# Mutating a nanobody against a Streptomyces SCP2 domain protein

The target is an SCP2 sterol-binding domain-containing protein from Streptomyces.

Target sequence: MQTIEQAVHRWDAESVTAAPDPFEPAFAADAVAQTFEVMVPARRGWKPAPAGTGERYRFRRTDGPESWTVEFTGDEVRLEPGGTGPVAVEAAGTASDLTLFLWQRLPATGLEVTGDPALLDHWFTLVPPA

Starting nanobody, numbered sequentially rather than by an antibody scheme: QVQLVESGGGSVQAGGSLRLSCAASGNIFNVFQMGWFRQGPGKEREGVASIVLRDGEPYYTDSVKGRFTISQDNAKNTIYLQMNSLKPEDTAMYFCAGLERKREKGEYIVKLKYWGRGTQVTVSS

This is the structural model for those sequences.
């Protein structure tokens, strides 16, 4: 079974010699979902991270219908697939670009950002990288 | 209500191995992820390893990667931590912890909610 980590390591290896191919769209959409469902709890739960103050993010896929809304309050994380309503920041891109951003291979400038861009930078403080 | 019970702690010389177990009981339906924290003398509690119970995906802190292996036996609702190449720095009280994920009104609420009482691991030089 291929993991997100294996796919990102393949992308890293390709980047040494050429511009790598994006992740396949269906795989990338699943990877974004799995990042929120699995990696966010694992990283916040088992690594030091500050308590949430109500920070509310939306990540919107531009090459398909999915979006994800994630909110941090105290030690709780709230995840709403397809979430609606107001957010402090929205970051949009293809599912591949969202995956690459969440795994720190694409900077925020590679996404379409609306709302508070400083809060998007804060994401990796709330969800410490590996 | 969930109970987590650790076992397998003890004393060992540096370079040795130990295997910790954590058995979960009670209403475990909402326990999504289980794992281990440790707290050494004079240190803050830190995460060690975790595993997503549905699919077995493991996660490790850098200081134990390659030396420790987390695993599960879903039939027994138990996780294990195989600790190899132990160092004096691994000396700590090891706690099992469980991450609750509940679905409420279309949202998933995730919280690190359940804790065992801990088992002592002592590694002598």
């Amino acid at each position: 079974m291929q993991t997100i980590e294996q796919a990102v390591h393949r992308w890293d290896a390709e980047s040494v010699t050429a511009a790598p191919d994006p992740f396949e769209p269906a795989f990338a959409a699943d990877a974004v979902a799995q990042t929120f469902e699995v990696m966010v709890p694992a990283r916040r739960g088992w690594k030091p991270a500050p308590a949430g103050t109500g920070e509310r993010y939306r990540f919107r896929r531009t090459d398909g219908p999915e979006s994800w809304t994630v909110e941090f309050t105290g030690d709780e994380v709230r995840l709403e697939p397809g979430g609606t309503g107001p957010v402090a920041v929205e970051a949009a891109g293809t599912a591949s670009d969202l995956t690459l951003f969440l795994w720190q291979r694409l900077p925020a400038t590679g996404l379409e950002v609306t709302g508070d861009p400083a809060l998007l930078d804060h994401w990796f403080t709330l969800v410490p990288p590996a | 209500q969930v109970q987590l019970v650790e076992s397998g702690g003890g004393s060992v010389q540096a370079g040795g191995s130990l295997r910790l177990s954590c058995a979960a009981s009670g209403n475990i339906f909402n326990v999504f992820q289980m794992g281990w924290f440790r707290q050494g003398p004079g240190k803050e509690r830190e995460g060690v390893a975790s595993i997503v119970l549905r699919d077995g995906e493991p996660y490790y802190t850098d200081s134990v990667k390659g030396r420790f292996t987390i695993s599960q036996d879903n039939a027994k609702n138990t996780i294990y931590l195989q600790m190899n190449s132990l160092k004096p720095e691994d000396t700590a009280m090891y706690f099992c912890a469980g991450l609750e994920r509940k679905r409420e009104k279309g949202e998933y609420i995730v919280k690190l909610k359940y804790w065992g009482r801990g088992t002592q691991v002592t590694v002598s030089s």

Every structure and binding outcome here is a computed prediction, and none has been measured.

## G106F + Y108K

Q: True or false: compared with the starting design, G106F + Y108K changes predicted binding very little.

A: False; predicted binding deteriorates sharply. Binder Tyr108 rests against target Leu79. Lys108 keeps the backbone hydrogen bond to that residue but trades the packing for a salt bridge with target Glu37, while Phe106 only grazes the target. Elsewhere, binder Lys111 gains a salt bridge to target Glu76, and binder Tyr59 leaves target Ala42. The new charge pairs may not repay the lost nonpolar contact, though neither mutation is tested alone. The starting design remains the parent sequence.

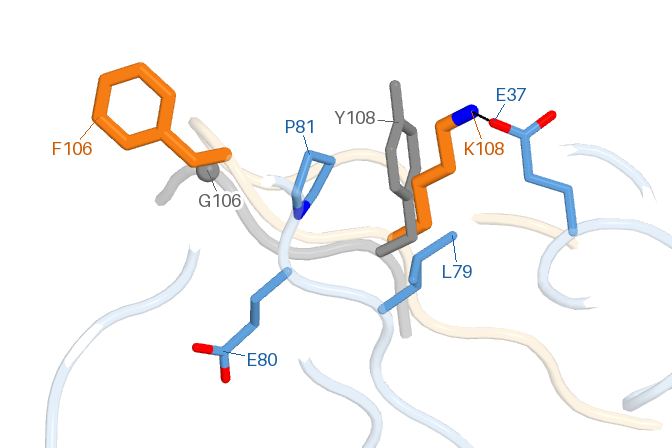
G106F + Y108K near target Glu37, Leu79, Glu80 and Pro81, with old side chains gray, new ones orange and target residues blue. The close-ups each come from a single predicted structure, whose polar contacts are dashed; the text counts only contacts that most of the models share.

## L112I

Q: Consider L112I. Does it raise, lower, or preserve predicted binding?

A: It lowers it greatly, and the mutation is dropped. Binder Leu112 lies against Gly45 and Trp46 in a target helix, whereas the variant cannot be placed reliably on the target. Isoleucine is equally large but branches nearer the backbone, which suggests that shape matters here.

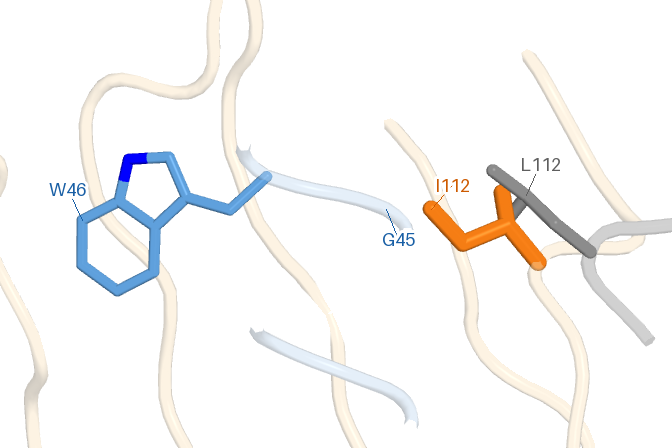
L112I beside target Gly45 and Trp46.

## S50A

Q: Assume S50A is introduced. Is binding predicted to drop?

A: Yes, steeply, so serine stays. Binder Ser50, in CDR2, touches target Trp46, and with alanine no dependable binding arrangement emerges. Only a hydroxyl is removed, so that group may support the local structure, although the contacts do not show how.

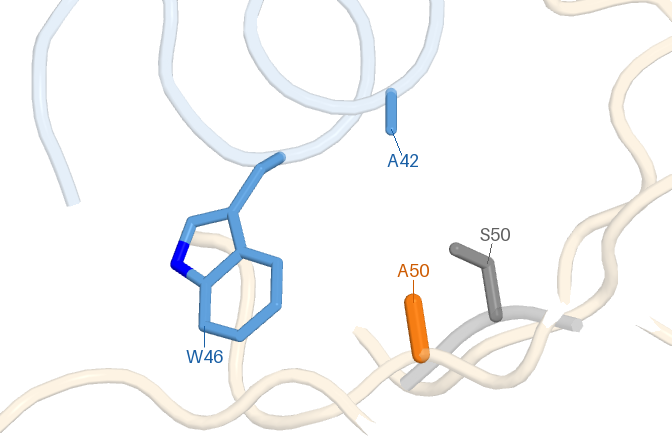
S50A beside target Ala42 and Trp46.

## A97L

Q: If A97L were made, would predicted binding suffer?

A: Yes, it would suffer badly, and the parent sequence stands. Binder Ala97 only brushes target Trp46, and the leucine variant has no convincing fit. A light contact need not mean spare room: leucine may crowd the tryptophan or its own neighbours.

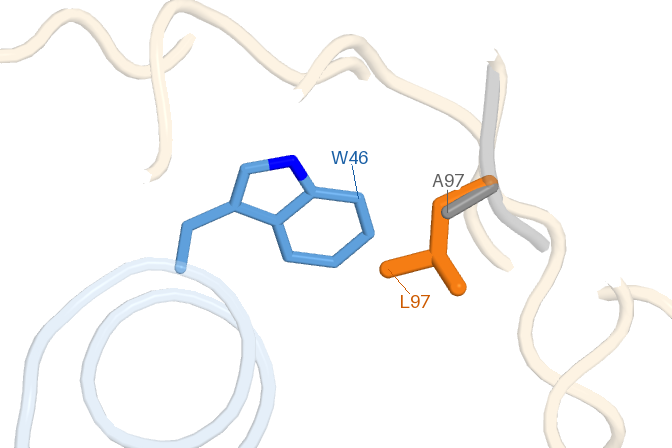
A97L near target Trp46, with the variant overlaid on the parent's pose.

## G106Y

Q: True or false: compared with the parent sequence, G106Y changes predicted binding very little.

A: False; predicted binding falls a long way, and glycine is kept. Binder Gly106 skims target Pro81, while the variant's placement is uncertain. Both variants with an aromatic residue here fare poorly, perhaps because CDR3 needs glycine's small size or backbone freedom.

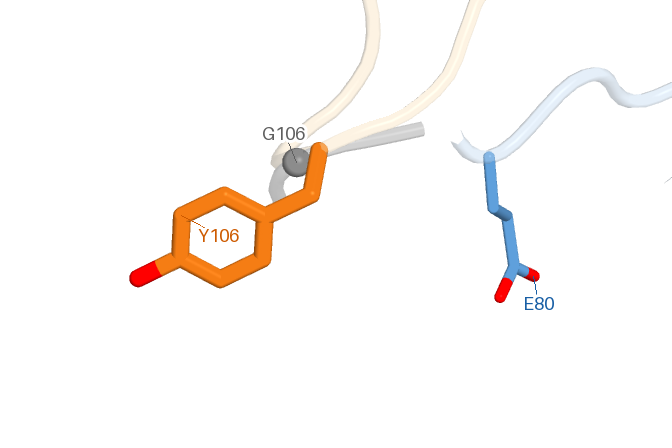
G106Y beside target Glu80.

## S50P + L112D

Q: Consider S50P + L112D. Does the pair raise, lower, or preserve predicted binding?

A: It lowers it severely, and neither mutation is retained. Binder Ser50 and Leu112 both contact target Trp46 in the parent, but the variant yields no trustworthy complex. Proline could distort the backbone, and aspartate puts a charge where a nonpolar side chain sat. Either might be enough.

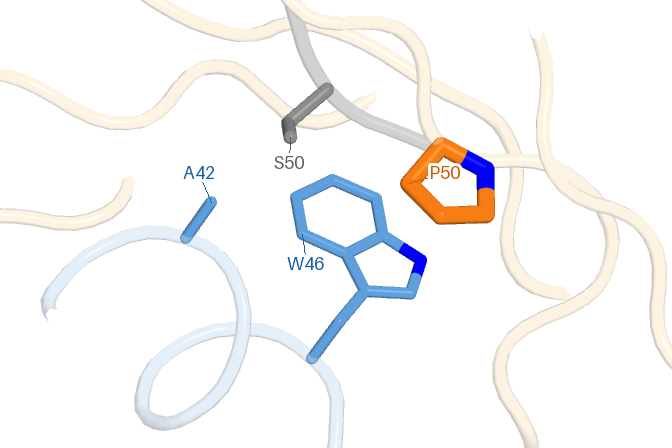
S50P beside target Ala42 and Trp46.

## M34V

Q: Assume M34V is introduced. Is binding predicted to drop?

A: Yes, by a wide margin, so methionine stays. Binder Met34, in CDR1, has only glancing contact with target Trp46, which hardly explains why the valine variant lacks a well-defined position. This residue usually points into a nanobody's core, so shortening it may disturb the binding surface indirectly.

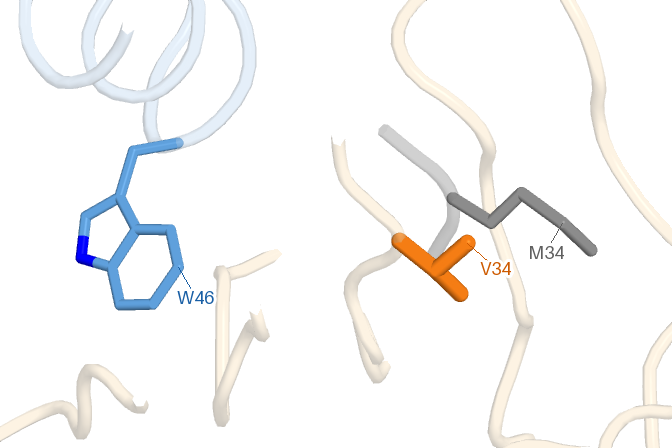
M34V near target Trp46.

## S50L + R101I

Q: If S50L + R101I were made, would predicted binding suffer?

A: Yes, heavily, and both are discarded. In the parent, binder Ser50 meets target Trp46 and binder Arg101 just reaches target Glu37. The variant gives no reliable contacts to compare. Its failure fits a preference for serine at position 50, but R101I may share the blame.

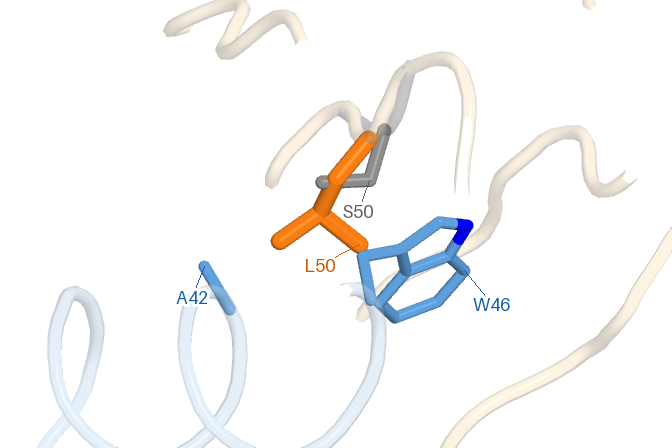
S50L near target Ala42 and Trp46, with the variant overlaid on the parent's pose.

## A97Y + Y108Q + V110K

Q: True or false: A97Y + Y108Q + V110K leaves predicted binding close to that of the parent sequence.

A: False; predicted binding is far weaker, and the variant is set aside. Binder Tyr108 and Val110 form backbone hydrogen bonds with a target strand, at Leu79 and Val77, and lean on target Leu79 and Pro41 respectively. No credible complex is found after the mutations. The new polar side chains might pack poorly, or Tyr97 might crowd target Trp46; the effects cannot be separated.

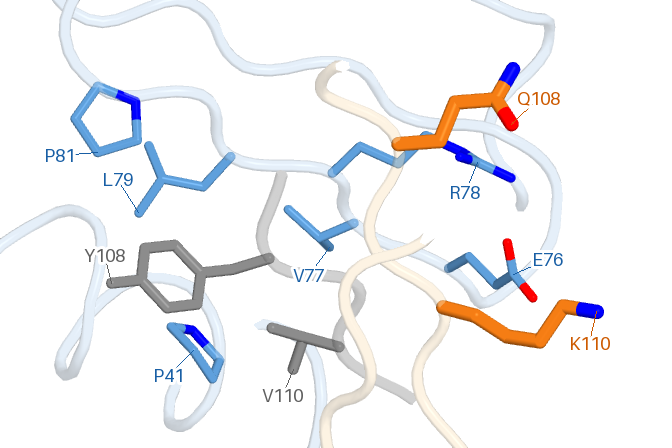
Y108Q + V110K, overlaid on the parent's pose, near target Pro41, Val77 and Leu79.

## R101Y + Y108R

Q: Consider R101Y + Y108R. Does it raise, lower, or preserve predicted binding?

A: It lowers it markedly, so the starting design is still the parent sequence. Binder Arg101 lies near target Glu37 and binder Tyr108 on target Leu79, but where their replacements sit is unresolved. Along with the Y108K variant, this hints that positive charge suits position 108 poorly, though each carries a second mutation.

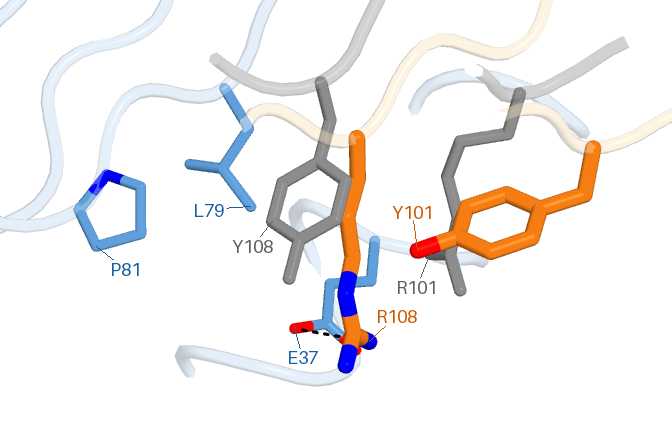
R101Y + Y108R near target Glu37, Leu79 and Pro81.

## L99M + Y108L

Q: Assume L99M + Y108L is introduced. Is binding predicted to drop?

A: No, it is predicted to rise, and this variant becomes the parent sequence. Binder Met99 touches target Pro41 and Trp46, as leucine did. Binder Leu108 preserves both the packing and the backbone bond with target Leu79, and adds contact with target Glu37. Binder Tyr59 also shifts from target Met39 and Ala42 to Trp46 and Lys47. A compact nonpolar residue at 108 plausibly fits well between the target's helix and strand, but either mutation could supply the gain.

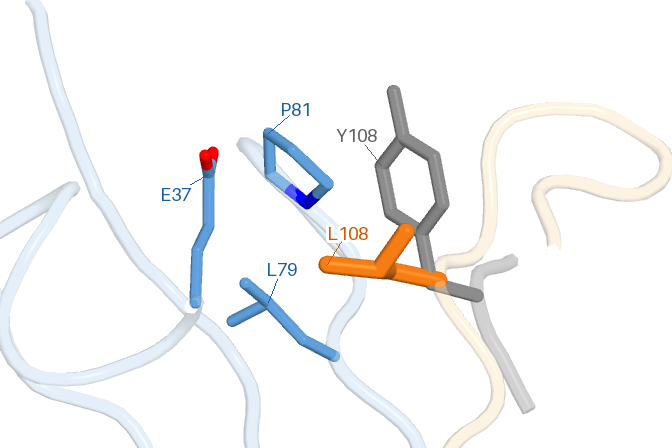
Y108L near target Glu37, Leu79 and Pro81.

## V110S

Q: If V110S were made, would predicted binding suffer?

A: No, it would actually improve, and the mutation is carried forward. Like valine, binder Ser110 sits against target Pro41 and bonds through its backbone to target Val77. These unchanged contacts do not explain the gain.

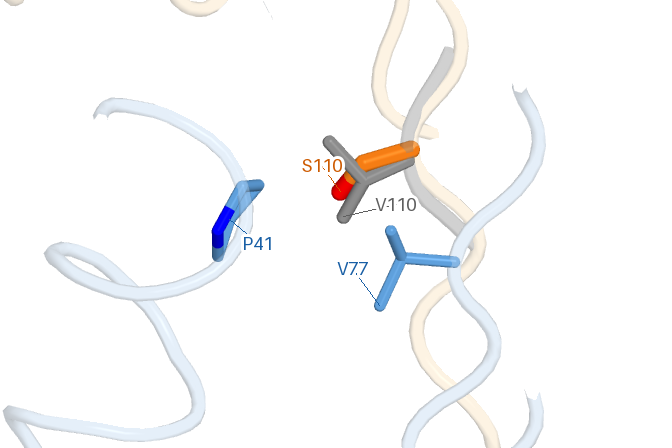
V110S beside target Pro41 and Val77.

## F32G + S110Y

Q: True or false: compared with the parent sequence, F32G + S110Y changes predicted binding very little.

A: False; predicted binding improves, and both mutations join the parent sequence. Binder Tyr110 keeps serine's contacts, adds packing against target Glu37 and Val77, and hydrogen-bonds to the Glu37 backbone. In CDR1, Gly32 gives up phenylalanine's contact with target Val38. Binder Gln33 now bonds to that valine's backbone and leaves target Trp46, while binder Arg101 loses a bond to the target Glu37 backbone. Tyrosine's reach from strand to helix is a plausible source of the gain, though this variant does not isolate it.

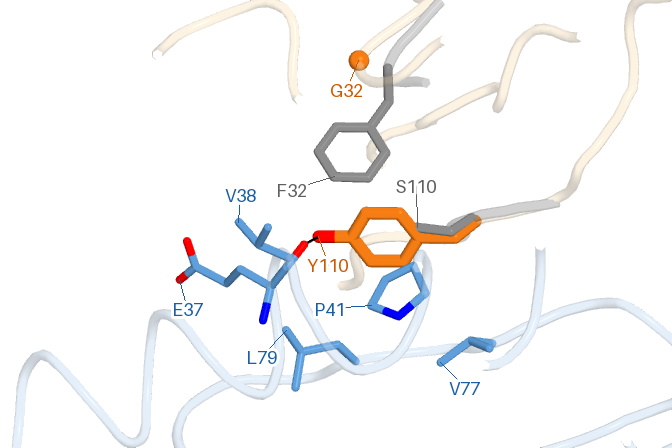
F32G + S110Y near target Glu37, Val38, Pro41 and Val77.

## G32F + E57I + E107T

Q: Consider G32F + E57I + E107T. Does it raise, lower, or preserve predicted binding?

A: It raises it, and all three are kept. Restored binder Phe32 covers target Val38 and Pro41. In CDR2, Ile57 makes no lasting contact but removes a negative charge near target Glu5. Binder Thr107 gives up a salt bridge with target Arg78, yet touches both Arg78 and Glu80 without repelling the latter.

Binder Gln33 moves its hydrogen bond to the backbone of target Ala42 and, with binder Ala97, closes on target Trp46, while binder Leu112 leaves target Gly45. Reduced repulsion and added packing may both help, in unknown shares.

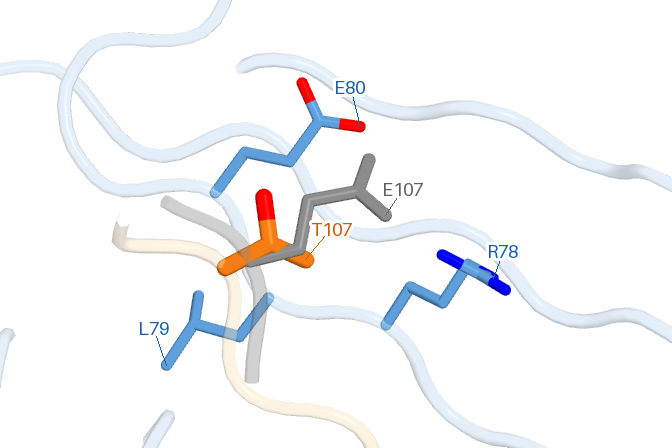
E107T beside target Arg78, Leu79 and Glu80.

## F32M + R101G + L108P

Q: Assume F32M + R101G + L108P is introduced. Is binding predicted to drop?

A: Yes, sharply, and the parent sequence is unchanged. Binder Met32 loses phenylalanine's hold on target Val38 and Pro41, and Gly101 makes no stable contact. Binder Pro108 retains a backbone bond to target Leu79 but loses leucine's packing there and at Glu37. The hydrogen bonds from binder Gln33 and Tyr110 to the target helix also vanish. A new salt bridge between binder Glu104 and target Arg78 apparently cannot offset these combined losses.

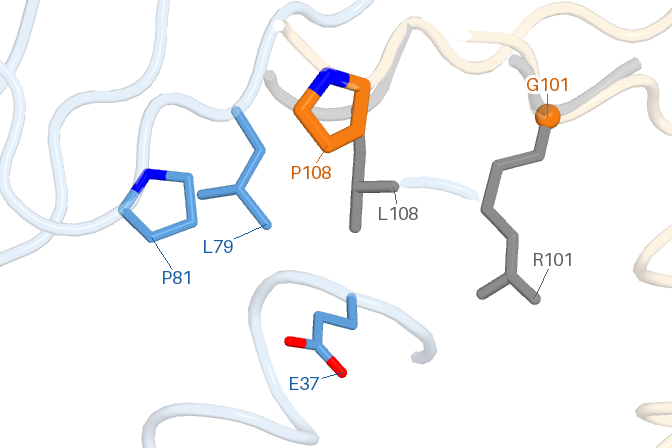
R101G + L108P near target Glu37, Leu79 and Pro81.

## Y110V

Q: If Y110V were made, would predicted binding suffer?

A: Yes, greatly, so tyrosine stays. Binder Val110 still touches target Pro41 and bonds to the Val77 backbone, but it loses the packing on target Glu37 and Val77 and the hydrogen bond to Glu37. Binder Gln33 also loses its bond to target Ala42, and binder Ala97 its packing on target Trp46. This single mutation isolates tyrosine's value, which probably comes from its ring and hydroxyl. Size alone is no explanation, since serine also outperforms valine in an earlier parent.

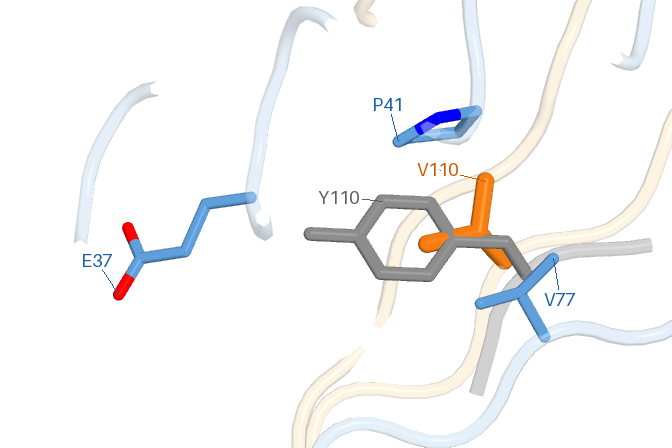
Y110V near target Glu37, Pro41 and Val77.

## Y59E

Q: True or false: compared with the parent sequence, Y59E changes predicted binding very little.

A: True, and the mutation is not adopted. In this parent, binder Tyr59 lies against target Ala42 and Arg43. Glu59 replaces that packing with a salt bridge to Arg43, apparently a roughly even exchange.

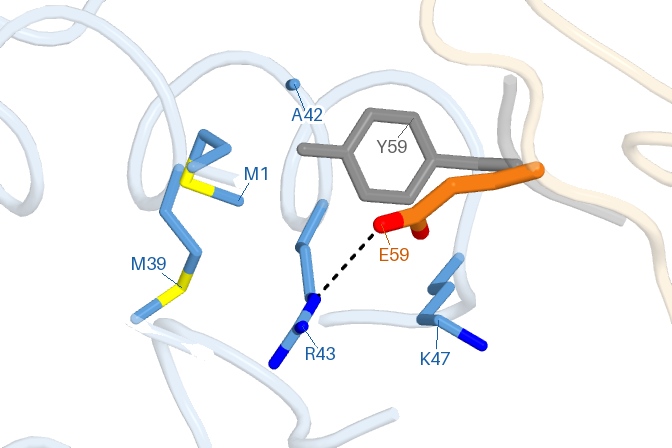
Y59E near target Met39, Ala42, Arg43 and Lys47.

## The resulting design

The best design carries E57I + L99M + E107T + Y108L + V110Y relative to the start. It is predicted to bind far better, with a confidently modelled interface.

Final sequence: QVQLVESGGGSVQAGGSLRLSCAASGNIFNVFQMGWFRQGPGKEREGVASIVLRDGIPYYTDSVKGRFTISQDNAKNTIYLQMNSLKPEDTAMYFCAGMERKREKGTLIYKLKYWGRGTQVTVSS

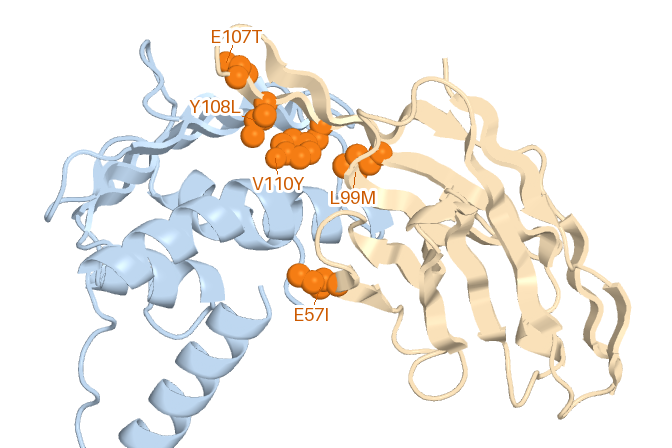
The whole final complex, with the target pale blue, the binder pale orange and side chains that differ from the start as orange spheres.

## What this target wants from a binder

The predictions favor a closely fitted pocket for target Trp46, lined by binder Gln33, Phe37, Ser50, Ala97 and Leu112, with backbone hydrogen bonds from binder Trp36 and Ala49. Even modest mutations in or beside it, such as S50A, L112I and M34V, are costly, as is added bulk at 97.

They also favor a CDR3 that pairs its backbone with target Val77 and Leu79 and extends side chains toward the helix. Tyrosine at binder position 110 has the clearest support. Leucine at 108, phenylalanine at 32 and uncharged residues at 57 and 107, near target glutamates, are favored only as parts of combined changes. Binder position 59 accepts either tyrosine or glutamate.

The predictions argue against aromatic residues at binder position 106 and, less directly, against positive charge or proline at 108. No variant that trades packing for a new salt bridge improves predicted binding.